The target is signal peptidase I from Microthrix.

Target sequence: MKHHLGIGTTAVLARLGITPYRVAEDSMAPALRPDDGLLTMRLHRPRRGTIVVLEHPERPGFILVKRIVGLPGETVAIEDGQVLIDNAPLTEPWAQGHSGRNGRWDVSTSSMFVASDARELTRSDSRSFGPLPIAGTRRVIHVVHRGKTSAVPT

Starting binder sequence: MEEEEEYATISVVYELKGKTYRKSYVAKVSDEEKVSDNADAAFDLERRLKAEGKAKNVYVEISISLR

Backbone model:
């Protein structure tokens, strides 16, 4: 009966607000690789280290995949390639490489600071744009690797 | 207006020592935050069961029903 109704897994996912994406580039390596599948839901409460999908603030229709580094209400700084949260060093097990030029950002209560895991591959993240809005952002709830189950975001 | 509500059931199904188990998380479809929390719990359990390597045929099932 269930399959007879013509409603598949896609229709159920859509009814629950679950949206699939496919990874197209290496900015989140090694956690995500090209062709990885992502299941996403609306972001309700930002948590540090969560992988999110959001629209590029200056390029309509261009989708970014990034990691939450700074939470609402925090001050993020980069000093000598080290990320600081409220002036304390942040341990970032996900980060690959040097975070780049010094900078300082105050994260509003409606925004979050996001960064690529591959810090030297791209700066197309909050290091360039500043904190980005929580509204309209989706969080990754599941990753489907090409034939494997691996990489639990922590 | 009908009295029926849609419920989302997200279940982790797995086999352990030859027996099939099902852990289900249920919420009203309209309760988006609870559905989201349930999805987190289910996929986290799936990942942990797969990583531990003791369970077989681990998968997540998602369905909607009327009440």
């Amino acid at each position: 009966m269930k399959h007879h109704l013509g409603i598949g897994t896609t229709a159920v996912l859509a009814r629950l607000g679950i949206t699939p994406y496919r990874v197209a580039e290496d900015s989140m390596a090694p956690a995500l690789r090209p062709d990885d599948g992502l299941l996403t839901m609306r972001l309700h409460r930002p948590r540090r280290g969560t992988i999110v999908v959001l629209e590029h603030p200056e390029r309509p229709g261009f989708i970014l995949v990034k990691r939450i580094v700074g939470l609402p209400g925090e001050t993020v700084a980069i000093e000598d390639g080290q990320v600081l949260i409220d002036n304390a060093p942040l341990t970032e097990p996900w980060a690959q490489g040097h975070s780049g030029r010094n900078g300082r950002w105050d994260v509003s209560t409606s925004s979050m600071f996001v960064a690529s895991d591959a810090r030297e591959l791209t700066r197309s993240d909050s290091r360039s744009f500043g904190p980005l809005p929580i509204a309209g952002t989706r969080r990754v709830i599941h990753v489907v690797h090409r034939g494997k189950t691996s990489a639990v975001p922590t | 207006m009908e009295e029926e509500e849609e419920y989302a059931t997200i279940s982790v199904v797995y086999e352990l020592k030859g027996k099939t188990y099902r852990k289900s998380y249920v919420a009203k479809v309209s309760d988006e935050e609870k559905v989201s929390d349930n999805a987190d719990a289910a996929f986290d359990l799936e990942r942990r069961l797969k990583a531990e390597g003791k369970a077989k045929n681990v998968y997540v099932e998602i369905s909607i029903s009327l009440r």

All structures and binding effects described here are computed, so however believable they seem, none has been measured.

## Round 1: position 47

Binder Arg47, in the first helix, only grazes target Val152. Mutating it to Asn leaves predicted binding about the same, so the starting design remains the current lead. Asn47 makes no lasting contact, but the arginine seems to offer little in this design anyway.

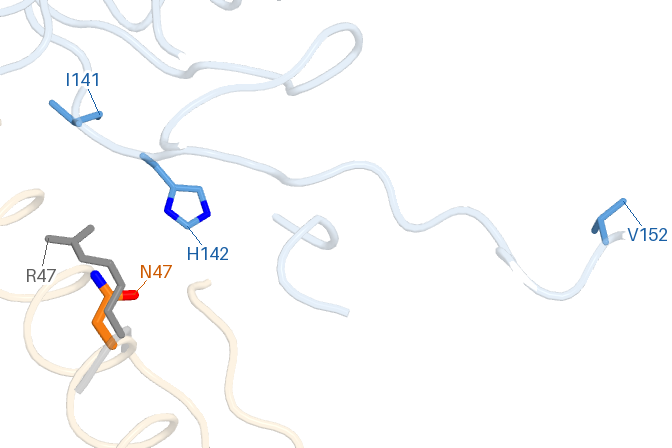
Arg47 to Asn near target Ile141, His142 and Val152, with the old side chain gray, the new one orange and target residues blue. Each close-up shows one of several predicted models, with close polar atoms joined by dashes; a bond that most other predictions lack is treated as absent in the text.

## Round 2: position 66

Leu66 to Lys changes a residue in the binder's third strand that does not engage the target. The mutation is predicted to strengthen binding and is carried forward. Lys66 also stays clear of the target, so the contacts don't explain the gain.

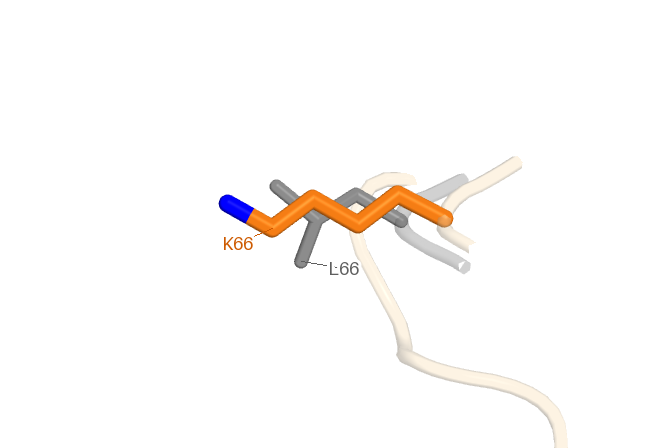
Leu66 to Lys, with no target residue close enough to draw.

## Round 3: position 2

Glu2, in the binder's N-terminal loop and off the interface, becomes Ser. The ranking hardly moves, and Glu2 stays. The serine finds no partner either, which probably explains the indifference.

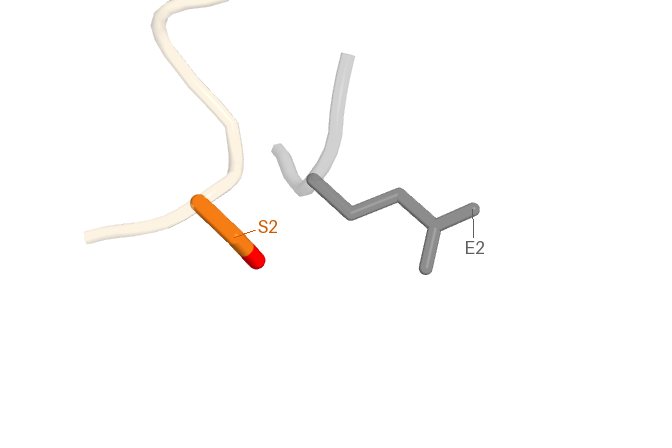
Glu2 to Ser, with the old binder overlaid on the new pose and no target residue in range.

## Round 4: position 46

Glu46 to Tyr replaces a binder helix residue that just brushes target His142. This is a better predicted binder and becomes the current lead.

Tyr46 rests against target Leu5 and His142. Its neighbors engage too: binder Phe43 reaches target Leu39, and binder Arg47 hydrogen-bonds to target His142 and the backbone of Ile141. An aromatic ring offers histidine a broader surface than glutamate does, which may settle this stretch of helix against the target strand.

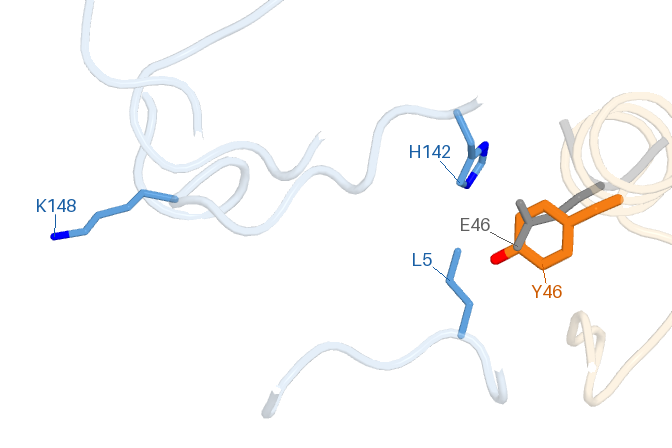
Glu46 to Tyr, with target Leu5, His142 and Lys148.

## Round 5: position 6

Glu6, on the binder's first strand, forms a salt bridge with target Arg15. Changing it to Ala is predicted to weaken binding, and the change is dropped. Ala6 makes only glancing contact with that arginine, and a backbone hydrogen bond between binder Val60 and target Ile7 also disappears. The lost charge pair is the likeliest cause.

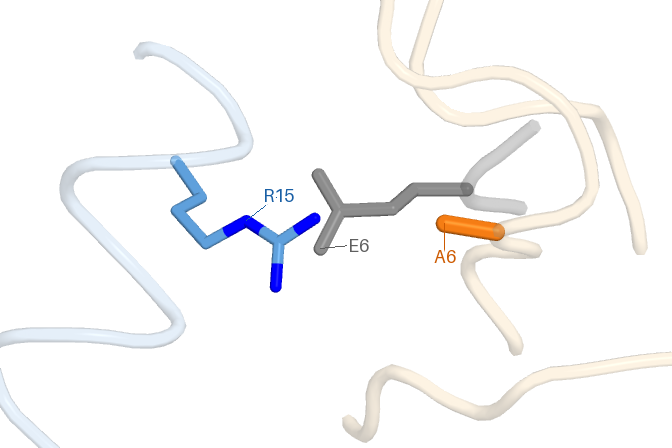
Glu6 to Ala beside target Arg15.

## Round 6: position 36

Ser36 to Asp alters a binder helix residue that lies against target Met41 and hydrogen-bonds to target Arg139. The calculation strongly disfavors it, so Ser36 stays.

Asp36 still touches Met41, as binder Ala39 now does, but its hydrogen bond goes to target His44 instead. An acid near an arginine looks attractive, yet no salt bridge forms. This spot may suit a small neutral hydroxyl better than a charge that must shed water beside methionine.

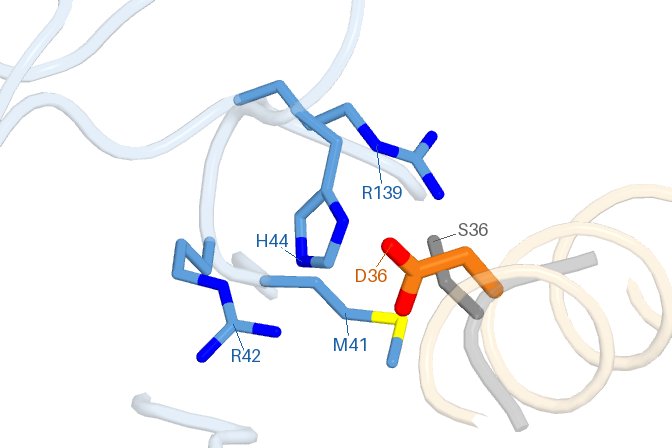
Ser36 to Asp among target Met41, Arg42, His44 and Arg139.

## Round 7: positions 36 and 40

Ser36 to Ile is paired with Asp40 to Tyr. Both original helix residues hold target Arg139, the serine by a hydrogen bond and the aspartate by a salt bridge, and the serine also touches target Met41. The double mutant ranks lower and is set aside.

Ile36 contacts target Met41, Arg42 and His44. Tyr40 hydrogen-bonds to the backbone of target Arg42 and His44 and leans on His44, Arg139 and Ile141. Binder Glu33 gains contacts, while Glu32, Phe43 and Arg47 each lose one. The added bulk apparently cannot make up for both polar links to Arg139, though neither mutation can be blamed alone.

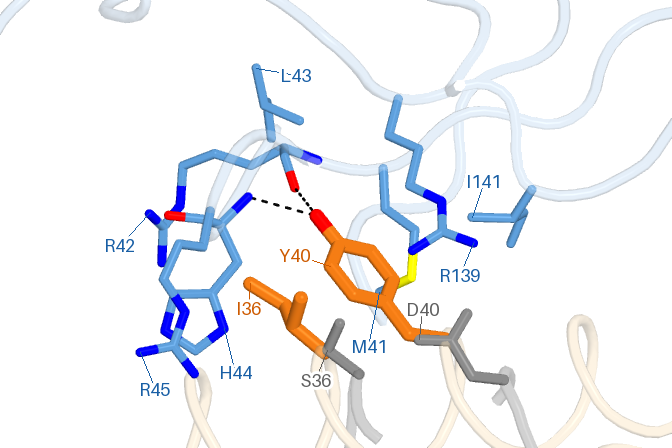
Ser36 to Ile and Asp40 to Tyr, with target Met41, Arg42, His44, Arg139 and Ile141 among the residues drawn.

## Round 8: position 6

Glu6 to Arg reverses the charge on the binder's partner for target Arg15. The result is a poorer predicted binder and is not kept. Two positive side chains now sit close together, presumably trading attraction for repulsion.

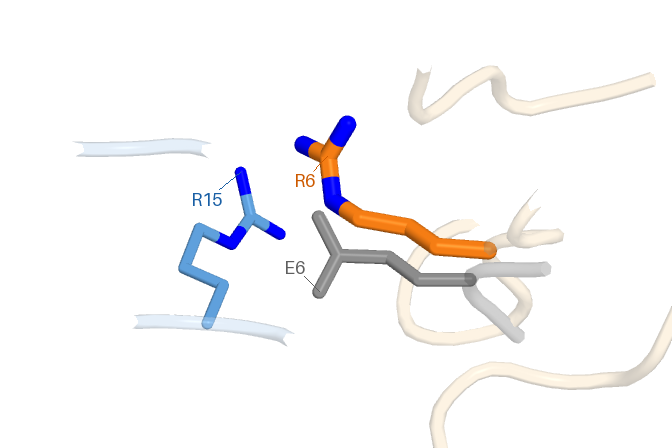
Glu6 to Arg next to target Arg15.

## Round 9: positions 8 and 33

Ala8 to Gly comes with Glu33 to Leu. Binder Ala8, on the first strand, sits against target Leu16, while Glu33, in the helix, skims target His44 and Arg45. The pair is predicted to boost binding, and both mutations join the current lead.

Leu33 settles onto target His44. Gly8 hardly reaches target Leu16, but binder Ile10 and Val35 now close around it, while binder Ile62 loses touch with target Ile7. Glycine may make room for larger hydrophobic neighbors, and leucine may cover the histidine ring better, but the credit can't be divided.

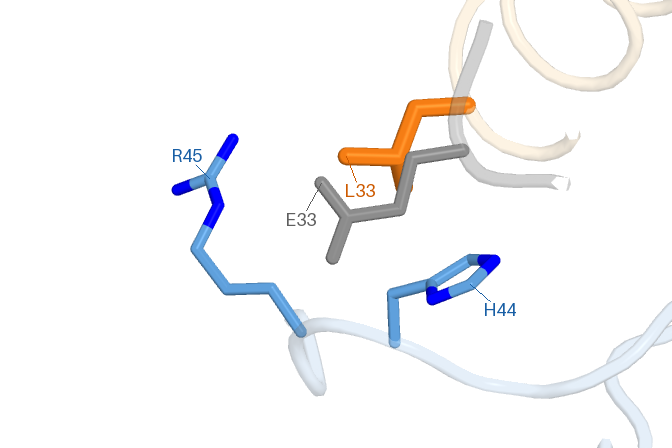
Glu33 to Leu, with target His44 and Arg45.

## Round 10: position 46

Tyr46 to Glu returns the binder residue lying against target His142 to its starting identity. This is predicted to diminish binding, so the tyrosine stays. The binder moves, Glu46 keeps only a faint contact with His142, and binder Arg47 loses its hold on target Ile141 and His142. Mirroring round 4, this suggests the ring helps position the arginine.

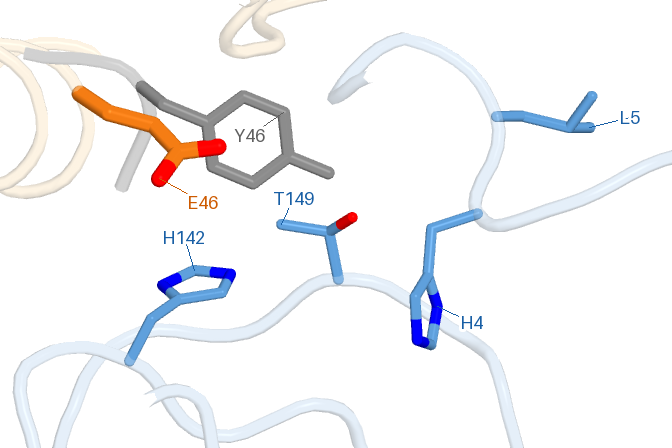
Tyr46 to Glu, with target His4, Leu5, His142 and Thr149.

## Round 11: position 61

Glu61, on the binder's third strand and without a regular target partner, becomes Lys. Predicted binding is essentially unchanged, and the current lead stands. Lys61 is equally unengaged, so charge here seems to matter little.

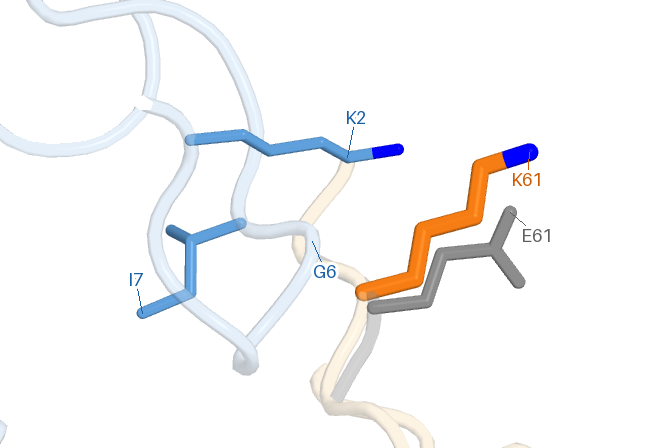
Glu61 to Lys near target Lys2, Gly6 and Ile7.

## Round 12: position 10

Ile10 to Arg swaps a residue on the binder's first strand that nestles against target Leu16. The variant ranks far lower and is discarded. No reliable bound arrangement emerges, so its contacts can't be read. A long, charged side chain is probably a poor fit for this greasy patch.

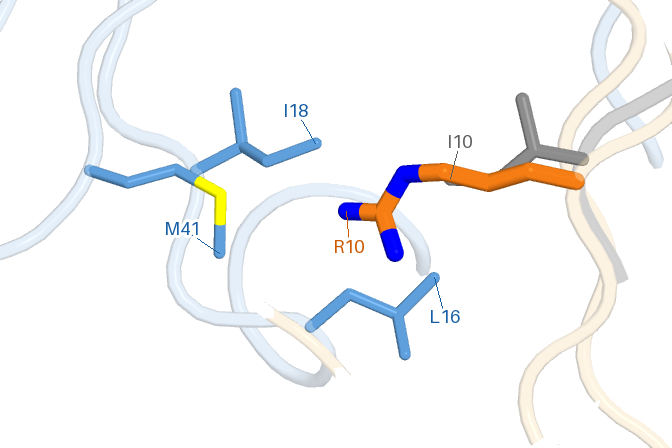
Ile10 to Arg, with target Leu16, Ile18 and Met41.

## Round 13: position 6

Glu6 to Trp puts a large aromatic in place of the binder's salt bridge to target Arg15. It is predicted to weaken binding sharply, and Glu6 is retained.

Tryptophan can stack with arginine, but here it finds no stable contact. The binder repositions, bringing its Ile62 against target Leu13. All three replacements for Glu6 lose the charge pair, and bulk may add a further penalty.

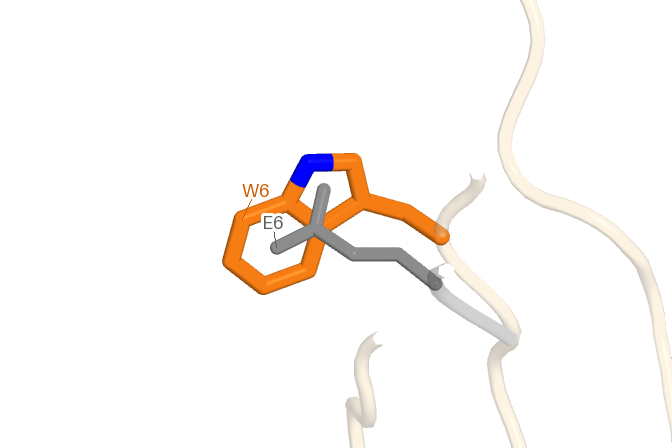
Glu6 to Trp, with the old binder overlaid on the new pose and no target residue near enough to show.

## Round 14: positions 32 and 47

Glu32 to His and Arg47 to Leu both alter the binder helix. Glu32 salt-bridges target Arg42 and touches His44, while Arg47 lies against target His142 and hydrogen-bonds to it and the Ile141 backbone. The combination is a much poorer predicted binder and is dropped.

Neither new residue engages the target. Binder Ile10 and Phe43 lose target Leu16 and Leu39 respectively, although binder Ile62 picks up target Leu5. Removing two polar anchors at once probably loosens the helix, with each one's share unknown.

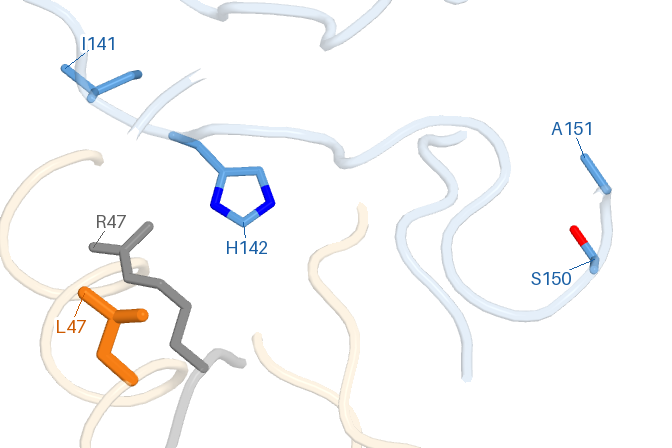
Arg47 to Leu, with target Ile141, His142, Ser150 and Ala151.

## Round 15: positions 39 and 50

Ala39 to Gly accompanies Lys50 to Thr, both in the binder helix. Ala39 lightly touches target Met41 and Ile141, and Lys50 has no consistent contact in the current lead. The pair is heavily disfavored by the calculation, and neither is kept.

Gly39 only skims Met41, and Thr50 stays unengaged. The binder slides, and its Ser36 gains a backbone hydrogen bond with target Arg139 but leaves Met41. Binder Ile10 loses target Leu16, and binder Arg47 its hydrogen bond to target His142. Glycine and threonine are both weaker helix formers than the residues they replace, so either could be unsettling the helix.

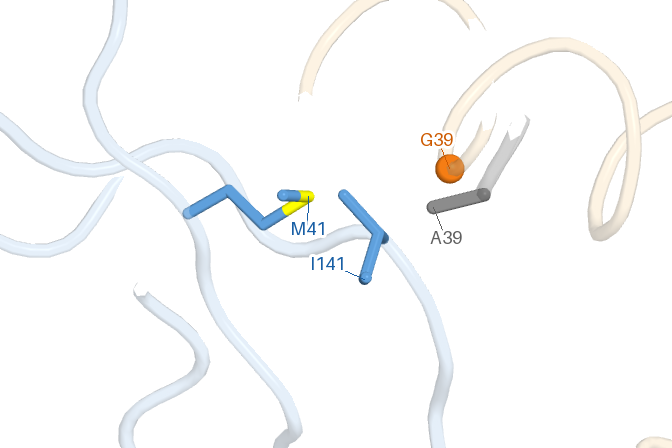
Ala39 to Gly beside target Met41 and Ile141.

## Round 16: position 47

Arg47 to Ala trims the binder side chain that hydrogen-bonds to target His142 and the Ile141 backbone. The design ranks lower, so the arginine stays.

Ala47 makes no contact, and binder Ile10 slips off target Leu16. Replacing this arginine costs nothing apparent in round 1, but it forms those hydrogen bonds only once Tyr46 arrives. Its value seems to depend on that neighbor.

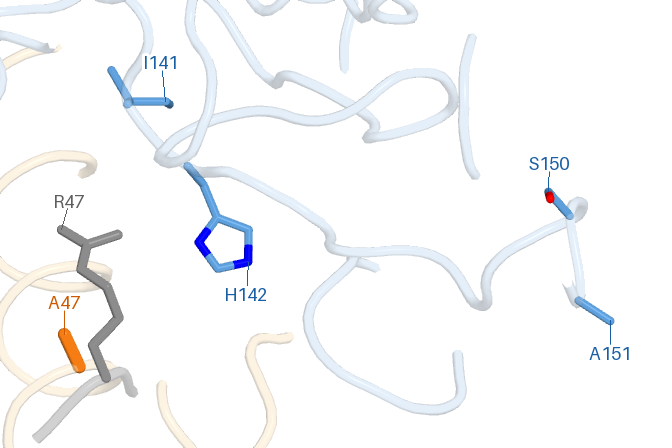
Arg47 to Ala, with target Ile141, His142, Ser150 and Ala151.

## Round 17: positions 8 and 60

Gly8 to Val is combined with Val60 to Ile. Binder Gly8 is marginally in touch with target Leu16, and Val60, on the third strand, has no persistent contact. Together they are predicted to diminish binding greatly, and both are left out.

Val8 presses on target Leu16, Ile60 grazes target His4, and binder Ala39 meets target Met41. However, binder Ile10 and Val35 lose Leu16, and Ser36 loses Met41. Valine may crowd out better partners, consistent with round 9, though neither round isolates position 8.

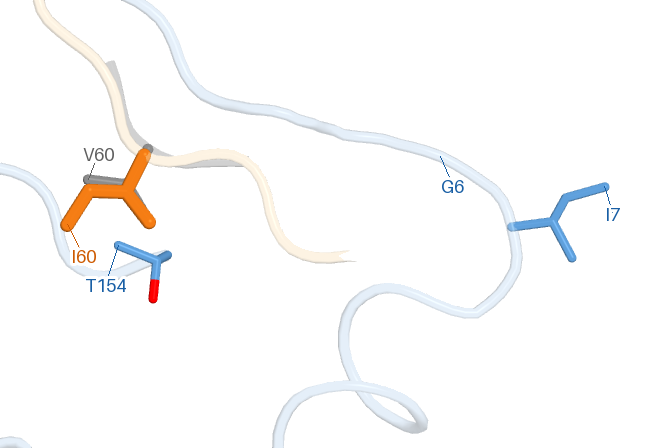
Val60 to Ile, with target Gly6, Ile7 and Thr154.

## Round 18: positions 47 and 62

Arg47 to Gln comes with Ile62 to Trp. Binder Arg47 holds target Ile141 and His142, while Ile62, on the third strand, rests on target Val12. This variant ranks far below the current lead and is not adopted.

The binder docks differently. Gln47 hydrogen-bonds to target Arg22, while Trp62 contacts target Leu16, Ile18 and Met41 and forms a backbone-to-backbone hydrogen bond with Leu16. The lost arginine, the oversized ring or both may undermine the previous arrangement.

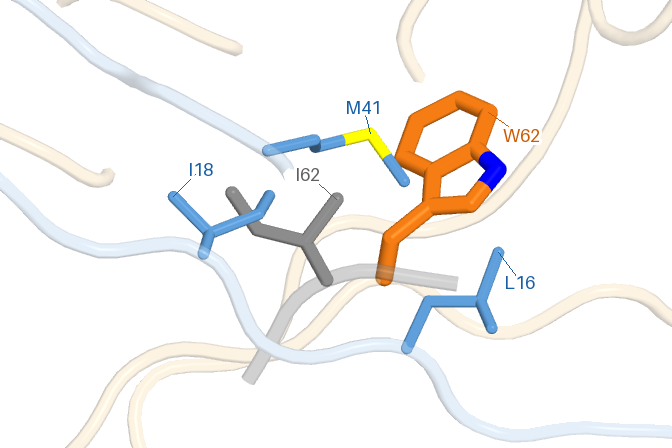
Ile62 to Trp beside target Leu16, Ile18 and Met41, with the old binder overlaid on the new pose.

## The final design

The best design comes from round 9 and carries Ala8 to Gly, Glu33 to Leu, Glu46 to Tyr and Leu66 to Lys. It ranks far above the start, with a confidently modelled interface.

Final binder sequence: MEEEEEYGTISVVYELKGKTYRKSYVAKVSDELKVSDNADAAFDLYRRLKAEGKAKNVYVEISISKR

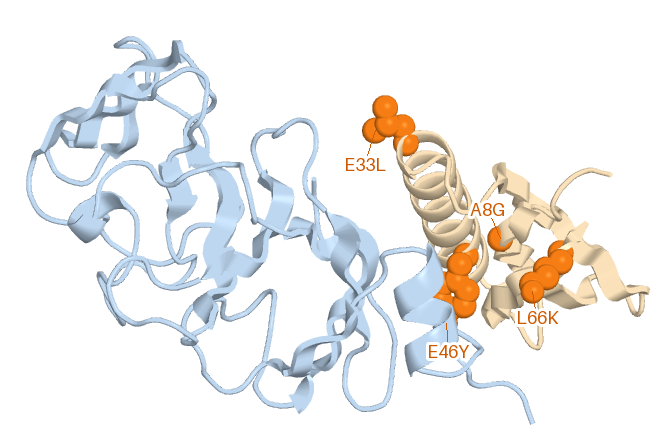
The final complex, with the target pale blue, the binder pale orange and side chains that differ from the start as orange spheres.

## What this target wants

Against the target helix, the predictions favor hydrophobic side chains of moderate size: binder Ile10, Val35 and Ile64 around target Leu16, and binder Ile62 on target Val12. Keeping position 8 tiny appears to leave them room.

Three target arginines pair with binder acids: Arg15 with Glu6, Arg42 with Glu32, and Arg139 with Asp40, assisted by Ser36. Only Glu6 is tested alone among these acids, and every replacement ranks lower.

Around target His142, the calculation prefers binder Phe43 and Tyr46 as aromatic surfaces, with Arg47 supplying hydrogen bonds. Binder Leu33 covers target His44, and Lys66 is favored for reasons the contacts don't reveal.

The predictions argue against charge at binder positions 10 and 36, losing the acid at 6, and removing the ring at 46 or the arginine beside it. More tentatively, since these come from paired mutations, they discourage bulk at 8, 40 and 62 and weak helix formers at 39 and 50.